Mutating an antibody Fv against aldoketomutase

Target, an aldoketomutase from the Terrabacteria group: MSFKMIHENYNVSDLDKSIKFYNDALDLHEVRRKTTDDFIIAYLSNDSSDFELELTWLKEHPQAYDLGECEFHLAFKADDYKAAHKKHEEMGCICFENPEMGIYFIEDPDGYWLEILP

Starting Fv: VH: QVQLQESGPELVKPGASVKISCKASGYFSVNNGISWVKQSNGKSLEWIGIIKLSNGETNYNQKFKGKATLTVDQASSTAYMQLNSLTSEDSAVYYCVRGHVKSSVNIYWGQGTTLTVSS VL: DIVLTQSPSSIYASLGERVTLTCKASQDISDNLNWFQQKPGKSPKTLIYRASILRDGVPSRFSGGGSGQDYSLTISSLEFEDIGIYYCLQLSNMRMTFGGGTRLEIK

Backbone model:
């Protein structure tokens, strides 16, 4: 018996802004969506993986989320790390650098951390 | 790309008020804010305060409480600083500065707004 | 409040010379330090963030170092265009503080 990791969910305050961010920064695009009167879930992915990032918008929670200590992140491997870093620096989304490990983090519109590795 | 555009230079009389704008473009998260910095005589720098673009939360240098009021228009991504009861000591260049409110990353400077207070 | 103390207040150096400025923080700031340059008559320009990372487009002759409370900016070979005032800056807990600046002039 085995288990497969299939998605991670982030609740977001502005769904269109978040979808644009993930498209611009990480080349993710919406592959499917679930819409109800009370919420919308957008599922993002790219050609590199079956794994999906879920973005959940709740009608009753229009304000920003308190992420606590934010001691979690989602990691992405960049095929051209140097070009990725330049892009993310120009976007202004870099939130942390770890030069000893040769990695950095970007922050999405709601403050979720995304790790970029070579 | 992150860009900050401040309003143009101001020449005002003592006792008046002025409102300086800083239009931000490019990407912003809930953790990004606009700081305002006063530069006197081309070198002396003083931090006035910071405002979060996402919710208008502020923190002021105690020296500037009552002198400066920071506001934001979220729809236009524009930060404002109002300076009250102007004197010649308020003549300076004022910069808006974009950055992360929790750490010293992504610091970007506006072009500056020259304020001259003269009778 | 985090106090940043820069030294020296002025440097008068020759073209091609190696120049080092320092910035001391009143407490450990864990590399949370920026360096920026202001050329005469111009707006400030960020050179270095996270103590050691050059902003894209900044010449490689600039470098940053240090950790904890003690940080430095080095210009490996001074050029005429490097004239100006150099400042360190930190921002944390919605509060920004600056060093007093180091004025760099060329002989």
């Amino acid at each position: 018996m085995s288990f497969k990791m299939i998605h991670e969910n982030y609740n977001v305050s502005d769904l269109d802004k978040s979808i644009k961010f993930y498209n611009d920064a990480l080349d993710l695009h919406e592959v499917r969506r679930k819409t109800t009167d009370d919420f919308i879930i957008a599922y993002l992915s790219n050609d590199s993986s079956d794994f999906e990032l879920e973005l959940t918008w709740l009608k009753e929670h229009p304000q920003a989320y308190d992420l606590g200590e934010c001691e979690f992140h989602l990691a992405f491997k960049a095929d051209d790390y140097k070009a990725a870093h330049k892009k993310h620096e120009e976007m202004g989304c870099i939130c942390f650098e770890n030069p000893e490990m040769g990695i950095y983090f970007i922050e999405d519109p709601d403050g979720y951390w995304l790790e970029i590795l070579p | 790309q992150v860009q900050l555009q401040e309003s143009g230079p101001e020449l005002v009389k003592p006792g008046a008020s002025v409102k300086i704008s800083c239009k931000a473009s490019g990407y912003f998260s809930v953790n990004n804010g606009i700081s305002w910095v006063k530069q006197s005589n081309g070198k002396s720098l003083e931090w006035i305060g910071i405002i979060k673009l996402s919710n208008g939360e502020t923190n002021y240098n105690q020296k500037f409480k009552g002198k400066a009021t920071l506001t934001v228009d979220q729809a236009s991504s524009t930060a404002y600083m109002q300076l009250n009861s102007l004197t010649s000591e308020d003549s300076a260049v004022y910069y808006c500065v974009r950055g992360h409110v929790k750490s010293s990353v992504n610091i970007y400077w506006g072009q500056g707004t020259t304020l001259t207070v003269s009778s | 409040d985090i106090v940043l103390t820069q030294s020296p207040s002025s440097i008068y150096a020759s073209l091609g010379e190696r120049v080092t400025l320092t910035c001391k923080a009143s407490q450990d700031i864990s590399d949370n330090l920026n360096w920026f340059q202001q050329k005469p008559g111009k707006s400030p320009k960020t050179l270095i963030y996270r103590a050691s990372i050059l902003r894209d487009g900044v010449p490689s002759r600039f470098s940053g170092g240090g950790s904890g409370q003690d940080y430095s900016l080095t210009i490996s070979s001074l050029e005429f265009e490097d004239i100006g005032i150099y400042y360190c800056l930190q921002l944390s807990n919605m509060r920004m503080t600056f060093g007093g600046g180091t004025r760099l002039e060329i002989k």

Antibody residues are marked HC (heavy chain) or LC (light chain) and numbered sequentially along each chain; unmarked residues are the target's. All structures and outcomes here are unverified computed predictions, not measurements.

The site is largely acidic. HC Y27 rests against F21, C93, D108 and P109, while HC S29, HC N31 and HC H100 hydrogen-bond to E107. HC R98 and HC N106 bond to the backbone around G92, and LC Y49 bridges E89 and E97. Each candidate is made from and compared with the current lead, initially the starting Fv.

Is the variant with HC R98G, LC Y49N and LC L54F a gain, a loss or neutral for binding?

Prediction: A large loss. The variant cannot be placed reliably on the target. Glycine cannot supply the HC R98 side-chain bond to G92, and asparagine may be too short to bridge E89 and E97. LC L54 only grazes E89 to begin with.

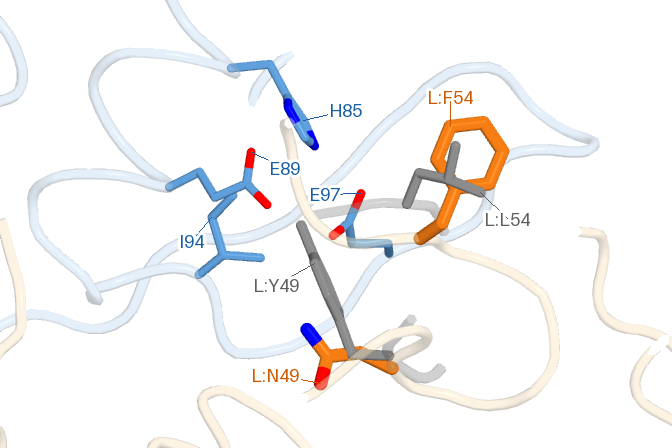
LC Y49N and LC L54F near E89 and E97, with old side chains gray, new ones orange and target residues blue. In every panel, a dashed line is a polar contact in that particular model; only those that persist from model to model count as bonds in the text.

Is the variant with LC R50A and LC I53V likely to gain or lose affinity?

Prediction: Likely to gain a great deal. LC R50 lies against F96, whereas the alanine meets E97; valine keeps the isoleucine's contact with E97. Smaller side chains may let this loop settle more comfortably. The pair is carried forward in the current lead.

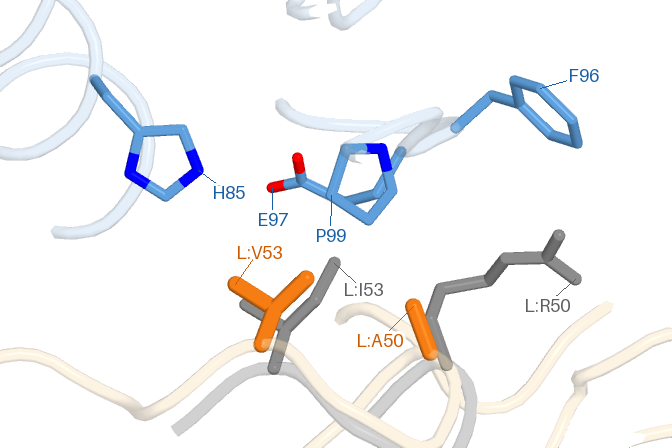
LC R50A and LC I53V near F96, E97 and P99.

Good or bad for binding: HC S29K with LC R55E?

Prediction: Very bad. No dependable binding arrangement emerges. Lysine may not fit where serine bonds to E107 beside P109, and replacing LC R55, which touches E89, probably sets acid against acid.

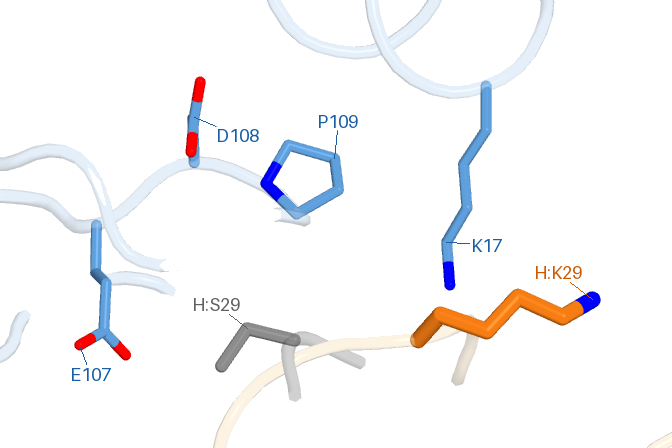
HC S29K, overlaid on the earlier design's pose, near K17, E107 and P109.

Does HC S29G with LC A50V favour binding or disfavour it?

Prediction: Disfavours it. Glycine loses the serine's bond to E107 and only brushes P109, although HC V30 gains packing there. Valine touches E97 as alanine does, so the missing hydroxyl is the more evident suspect.

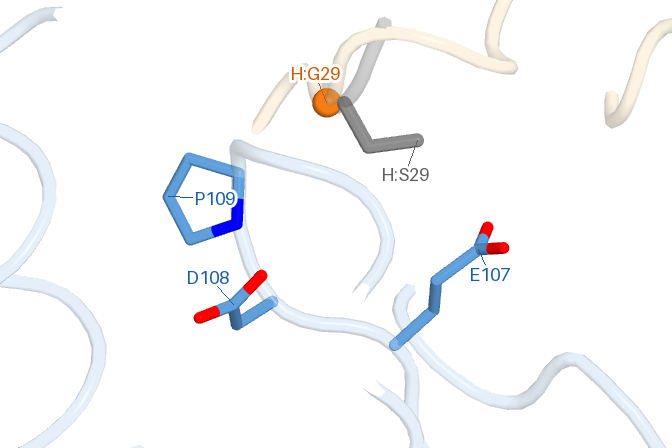
HC S29G near E107, D108 and P109.

Gain, loss or neutral for binding: HC Y27H, HC F28L and HC N31L?

Prediction: A large loss. The variant's position on the target is uncertain. Histidine may not reproduce the tyrosine's broad packing, and leucine cannot make the HC N31 side-chain bond to E107. HC F28 bonds to K17 through its backbone, so its side chain may matter less.

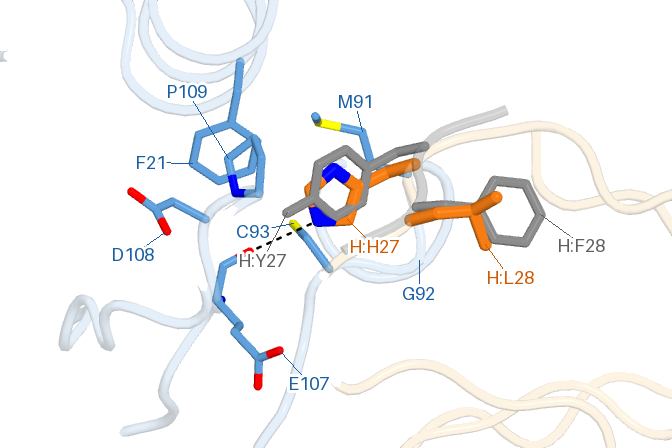
HC Y27H and HC F28L near F21, C93 and P109.

Is affinity likely to rise or fall with HC F28I, HC V105T and LC V53I?

Prediction: Likely to fall. The three positions keep their respective contacts with K17, C95 and E97, and LC I53 adds P99. Elsewhere, HC Y27 gains M91 and HC R98 loses packing against G92. These contacts do not clearly explain the decline.

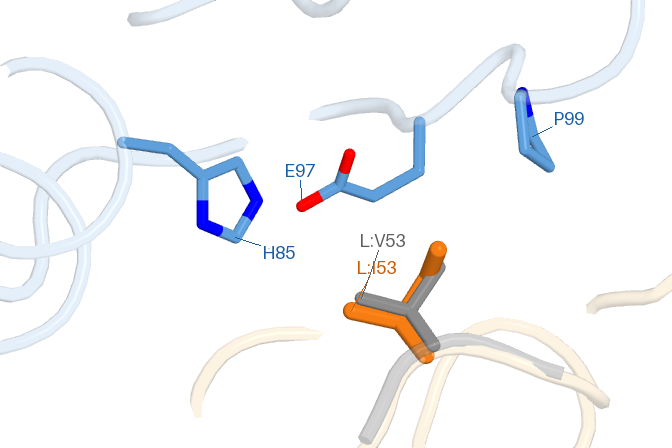
LC V53I near H85, E97 and P99.

Good or bad for binding: HC S103T with LC L54Y?

Prediction: Bad. Threonine turns a glancing contact with C95 into a bond to its backbone, and LC Y54 skims E89 as leucine does. LC R55 gains a salt bridge to E89, while HC R98 loses packing against G92. The mostly added contacts leave the result unexplained.

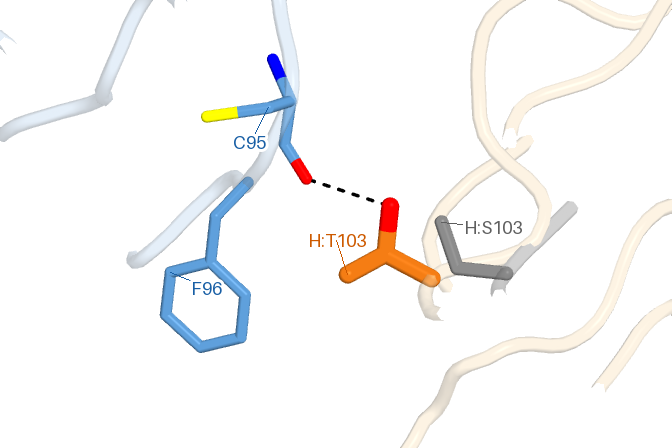
HC S103T near C95 and F96.

Does HC Y27P with HC S29M favour binding or disfavour it?

Prediction: Strongly disfavours it. Proline gives up the tyrosine's packing and its bonds to the backbone of E107 and D108. Methionine lies against F21 and P109 but lacks the serine's bond to E107, and HC R98 lets go of G92. Nonpolar contact from a neighbour apparently cannot cover these losses.

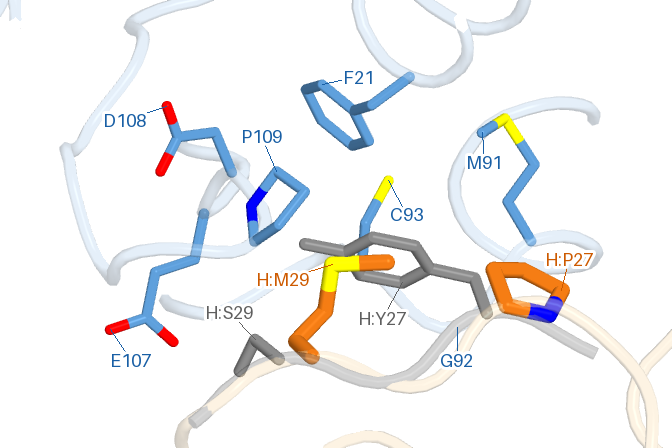
HC Y27P and HC S29M near F21, E107 and P109.

Do HC Y27R, HC S103I and HC N106F amount to a binding gain, a loss or neither?

Prediction: A large loss. The model finds no convincing complex. Losing the tyrosine ring and the HC N106 bonds to the G92 and I94 backbone could each contribute; HC S103 has little contact to lose.

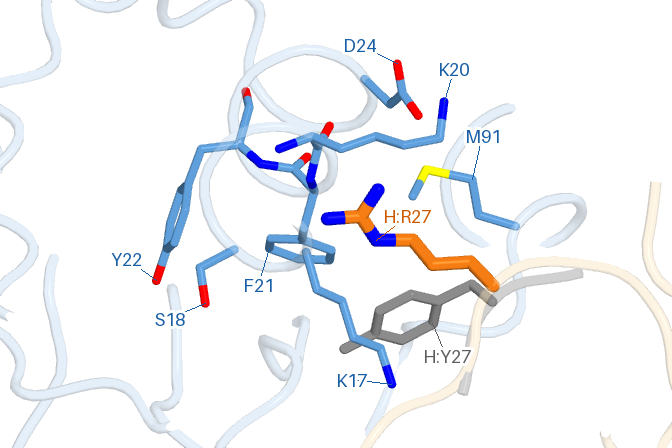
HC Y27R, overlaid on the earlier design's pose, near K17, F21 and M91.

Is the variant with HC Y27F and HC N106H likely to gain or lose affinity?

Prediction: Likely to lose affinity. Phenylalanine keeps the ring's packing but has no hydroxyl for the E107 and D108 backbone. Histidine trades the asparagine's bonds to G92 and I94 for one to E97. Bonds to the target backbone appear valuable, though the mutations cannot be judged separately.

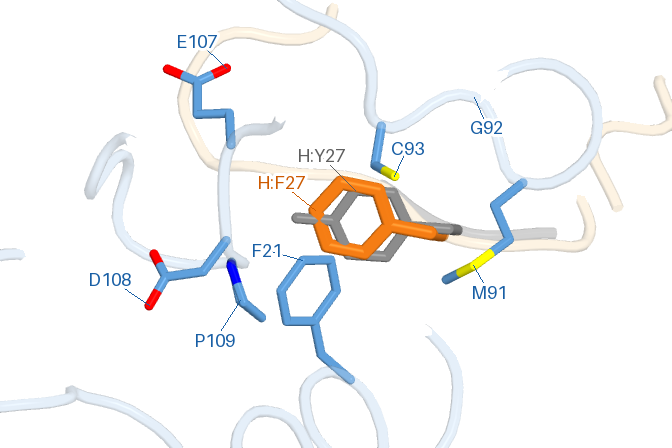
HC Y27F near F21, C93, E107 and D108.

Good or bad for binding: HC S29H, HC H100Y and LC Y49H?

Prediction: Very bad. Both new HC residues still bond to E107 and add packing, while LC H49 keeps E97 but loses E89. HC Y27 and HC R98 each lose some packing. Crowding around E107 is possible, but the contacts do not settle the cause.

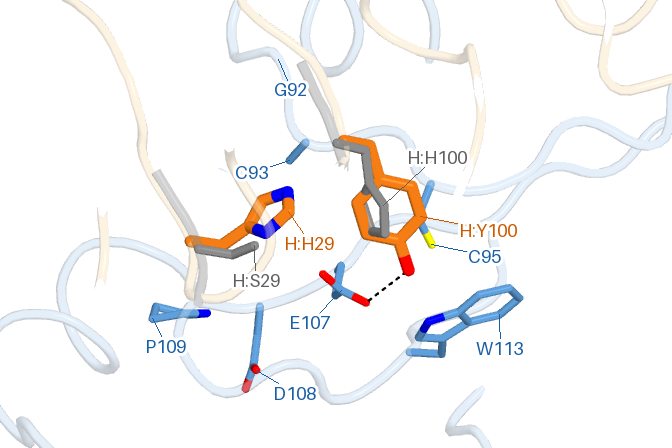
HC S29H and HC H100Y near C95, E107 and P109.

Does HC R98Q with LC V53W favour binding or disfavour it?

Prediction: Strongly disfavours it. There is no trustworthy bound structure to inspect. Glutamine may fall short of the arginine's bond to G92, and tryptophan may be too bulky where valine meets E97.

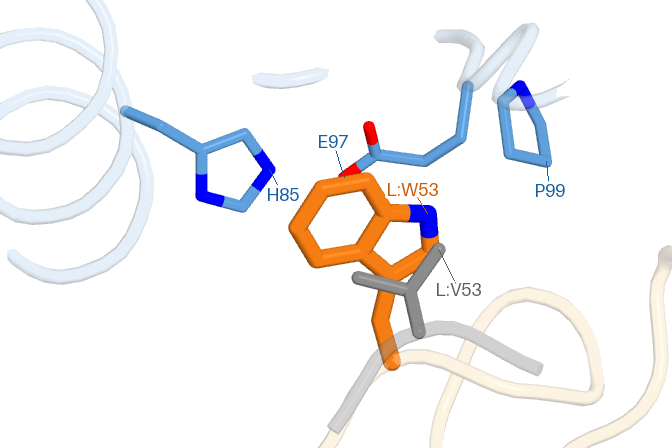
LC V53W near H85, E97 and P99.

Is LC Y49Q with LC D56E a gain, a loss or neutral for binding?

Prediction: About neutral. Glutamine keeps the bond to E97 but loses the ring's packing and the bond to E89. Glutamate lacks the aspartate's salt bridge to K86, but also its close approach to the like-charged E90. These effects may offset each other, and the current lead stays.

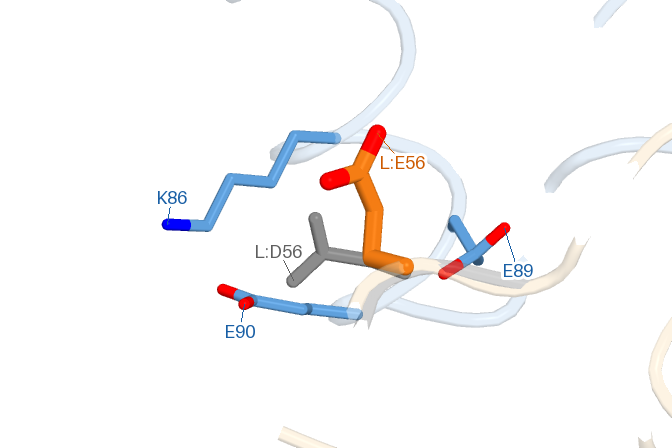
LC D56E near K86, E89 and E90.

Is affinity likely to rise or fall with HC Y108I and LC D56G?

Prediction: Likely to rise. Isoleucine drops the tyrosine's bond to the E89 backbone and makes no lasting contact. Glycine gives up K86 but keeps its own backbone bond to E89. Removing a negative charge beside E90 may outweigh the losses, though neither mutation is tested alone. Both join the current lead.

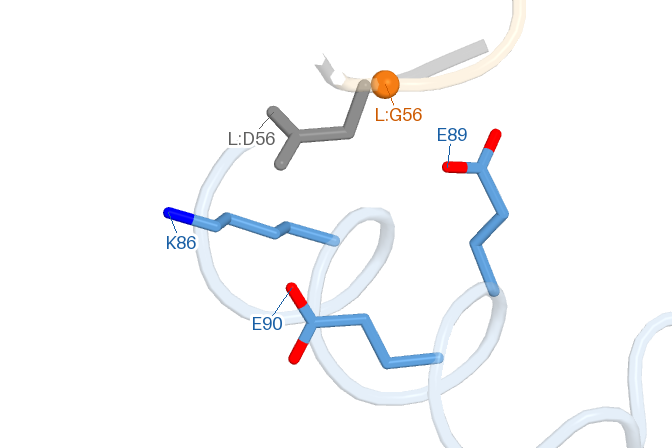
LC D56G near K86, E89 and E90.

Good or bad for binding: HC R98Y with LC G56R?

Prediction: Very bad. Tyrosine loses the HC R98 bond to G92 and hardly reaches that residue. LC R56 keeps the backbone bond to E89 but brings positive charge close to K86. Both the lost bond and the repulsion plausibly contribute.

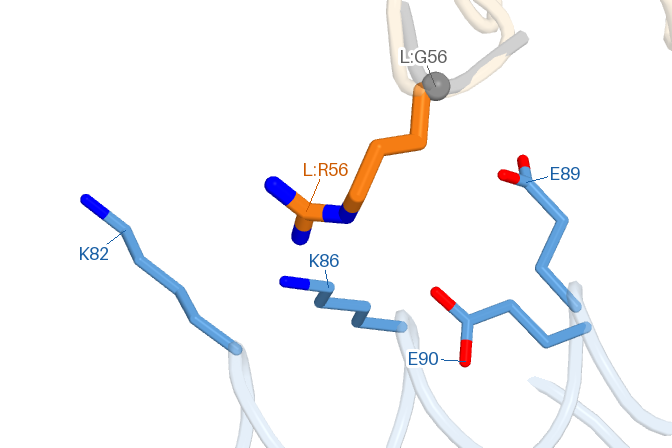
LC G56R near K82, K86, E89 and E90.

Do HC F28Y, HC N32S and HC S54A favour binding or disfavour it?

Prediction: They favour it. HC Y28 keeps the backbone bond to K17, and the other positions have no persistent target contact before or after, so the contacts offer no explanation. All three join the current lead.

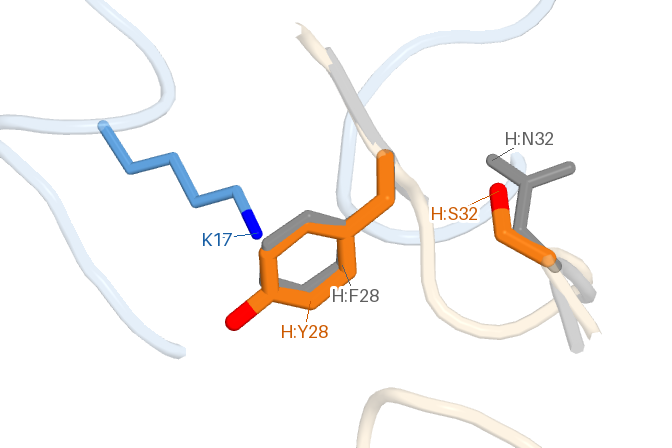
HC F28Y and HC N32S, shown with K17.

That candidate is the best overall, predicted to bind far better than the starting Fv. It carries HC F28Y, HC N32S, HC S54A, HC Y108I, LC R50A, LC I53V and LC D56G.

Final Fv: VH: QVQLQESGPELVKPGASVKISCKASGYYSVNSGISWVKQSNGKSLEWIGIIKLANGETNYNQKFKGKATLTVDQASSTAYMQLNSLTSEDSAVYYCVRGHVKSSVNIIWGQGTTLTVSS VL: DIVLTQSPSSIYASLGERVTLTCKASQDISDNLNWFQQKPGKSPKTLIYAASVLRGGVPSRFSGGGSGQDYSLTISSLEFEDIGIYYCLQLSNMRMTFGGGTRLEIK

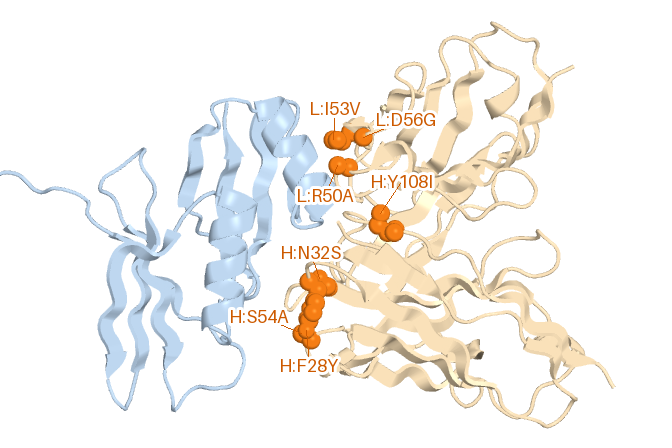
The final complex, with the target pale blue, the binder pale orange and side chains that differ from the start as orange spheres.

Because the mutations come in groups, this target's preferences are inferences. The predictions favour tyrosine at HC 27, with its ring against F21, C93 and P109 and its hydroxyl bonded to backbone. They favour compact polar partners for E107 at HC 29, HC 31 and HC 100, and asparagine at HC 106 for the G92 and I94 backbone. Arginine at HC 98 also seems worth keeping: every candidate replacing it fares far worse, although its G92 bond is not evident in the final complex.

On the light chain, the predictions favour a hydrogen-bond partner for E97 at LC 49, small nonpolar residues at LC 50 and LC 53, and glycine at LC 56, where either charge can meet a like charge. They disfavour added bulk near E107 or at LC 50 and LC 53, as well as losing the bonds from HC Y27 and HC N106 to the target backbone. Extra contacts alone are a poor guide to predicted affinity.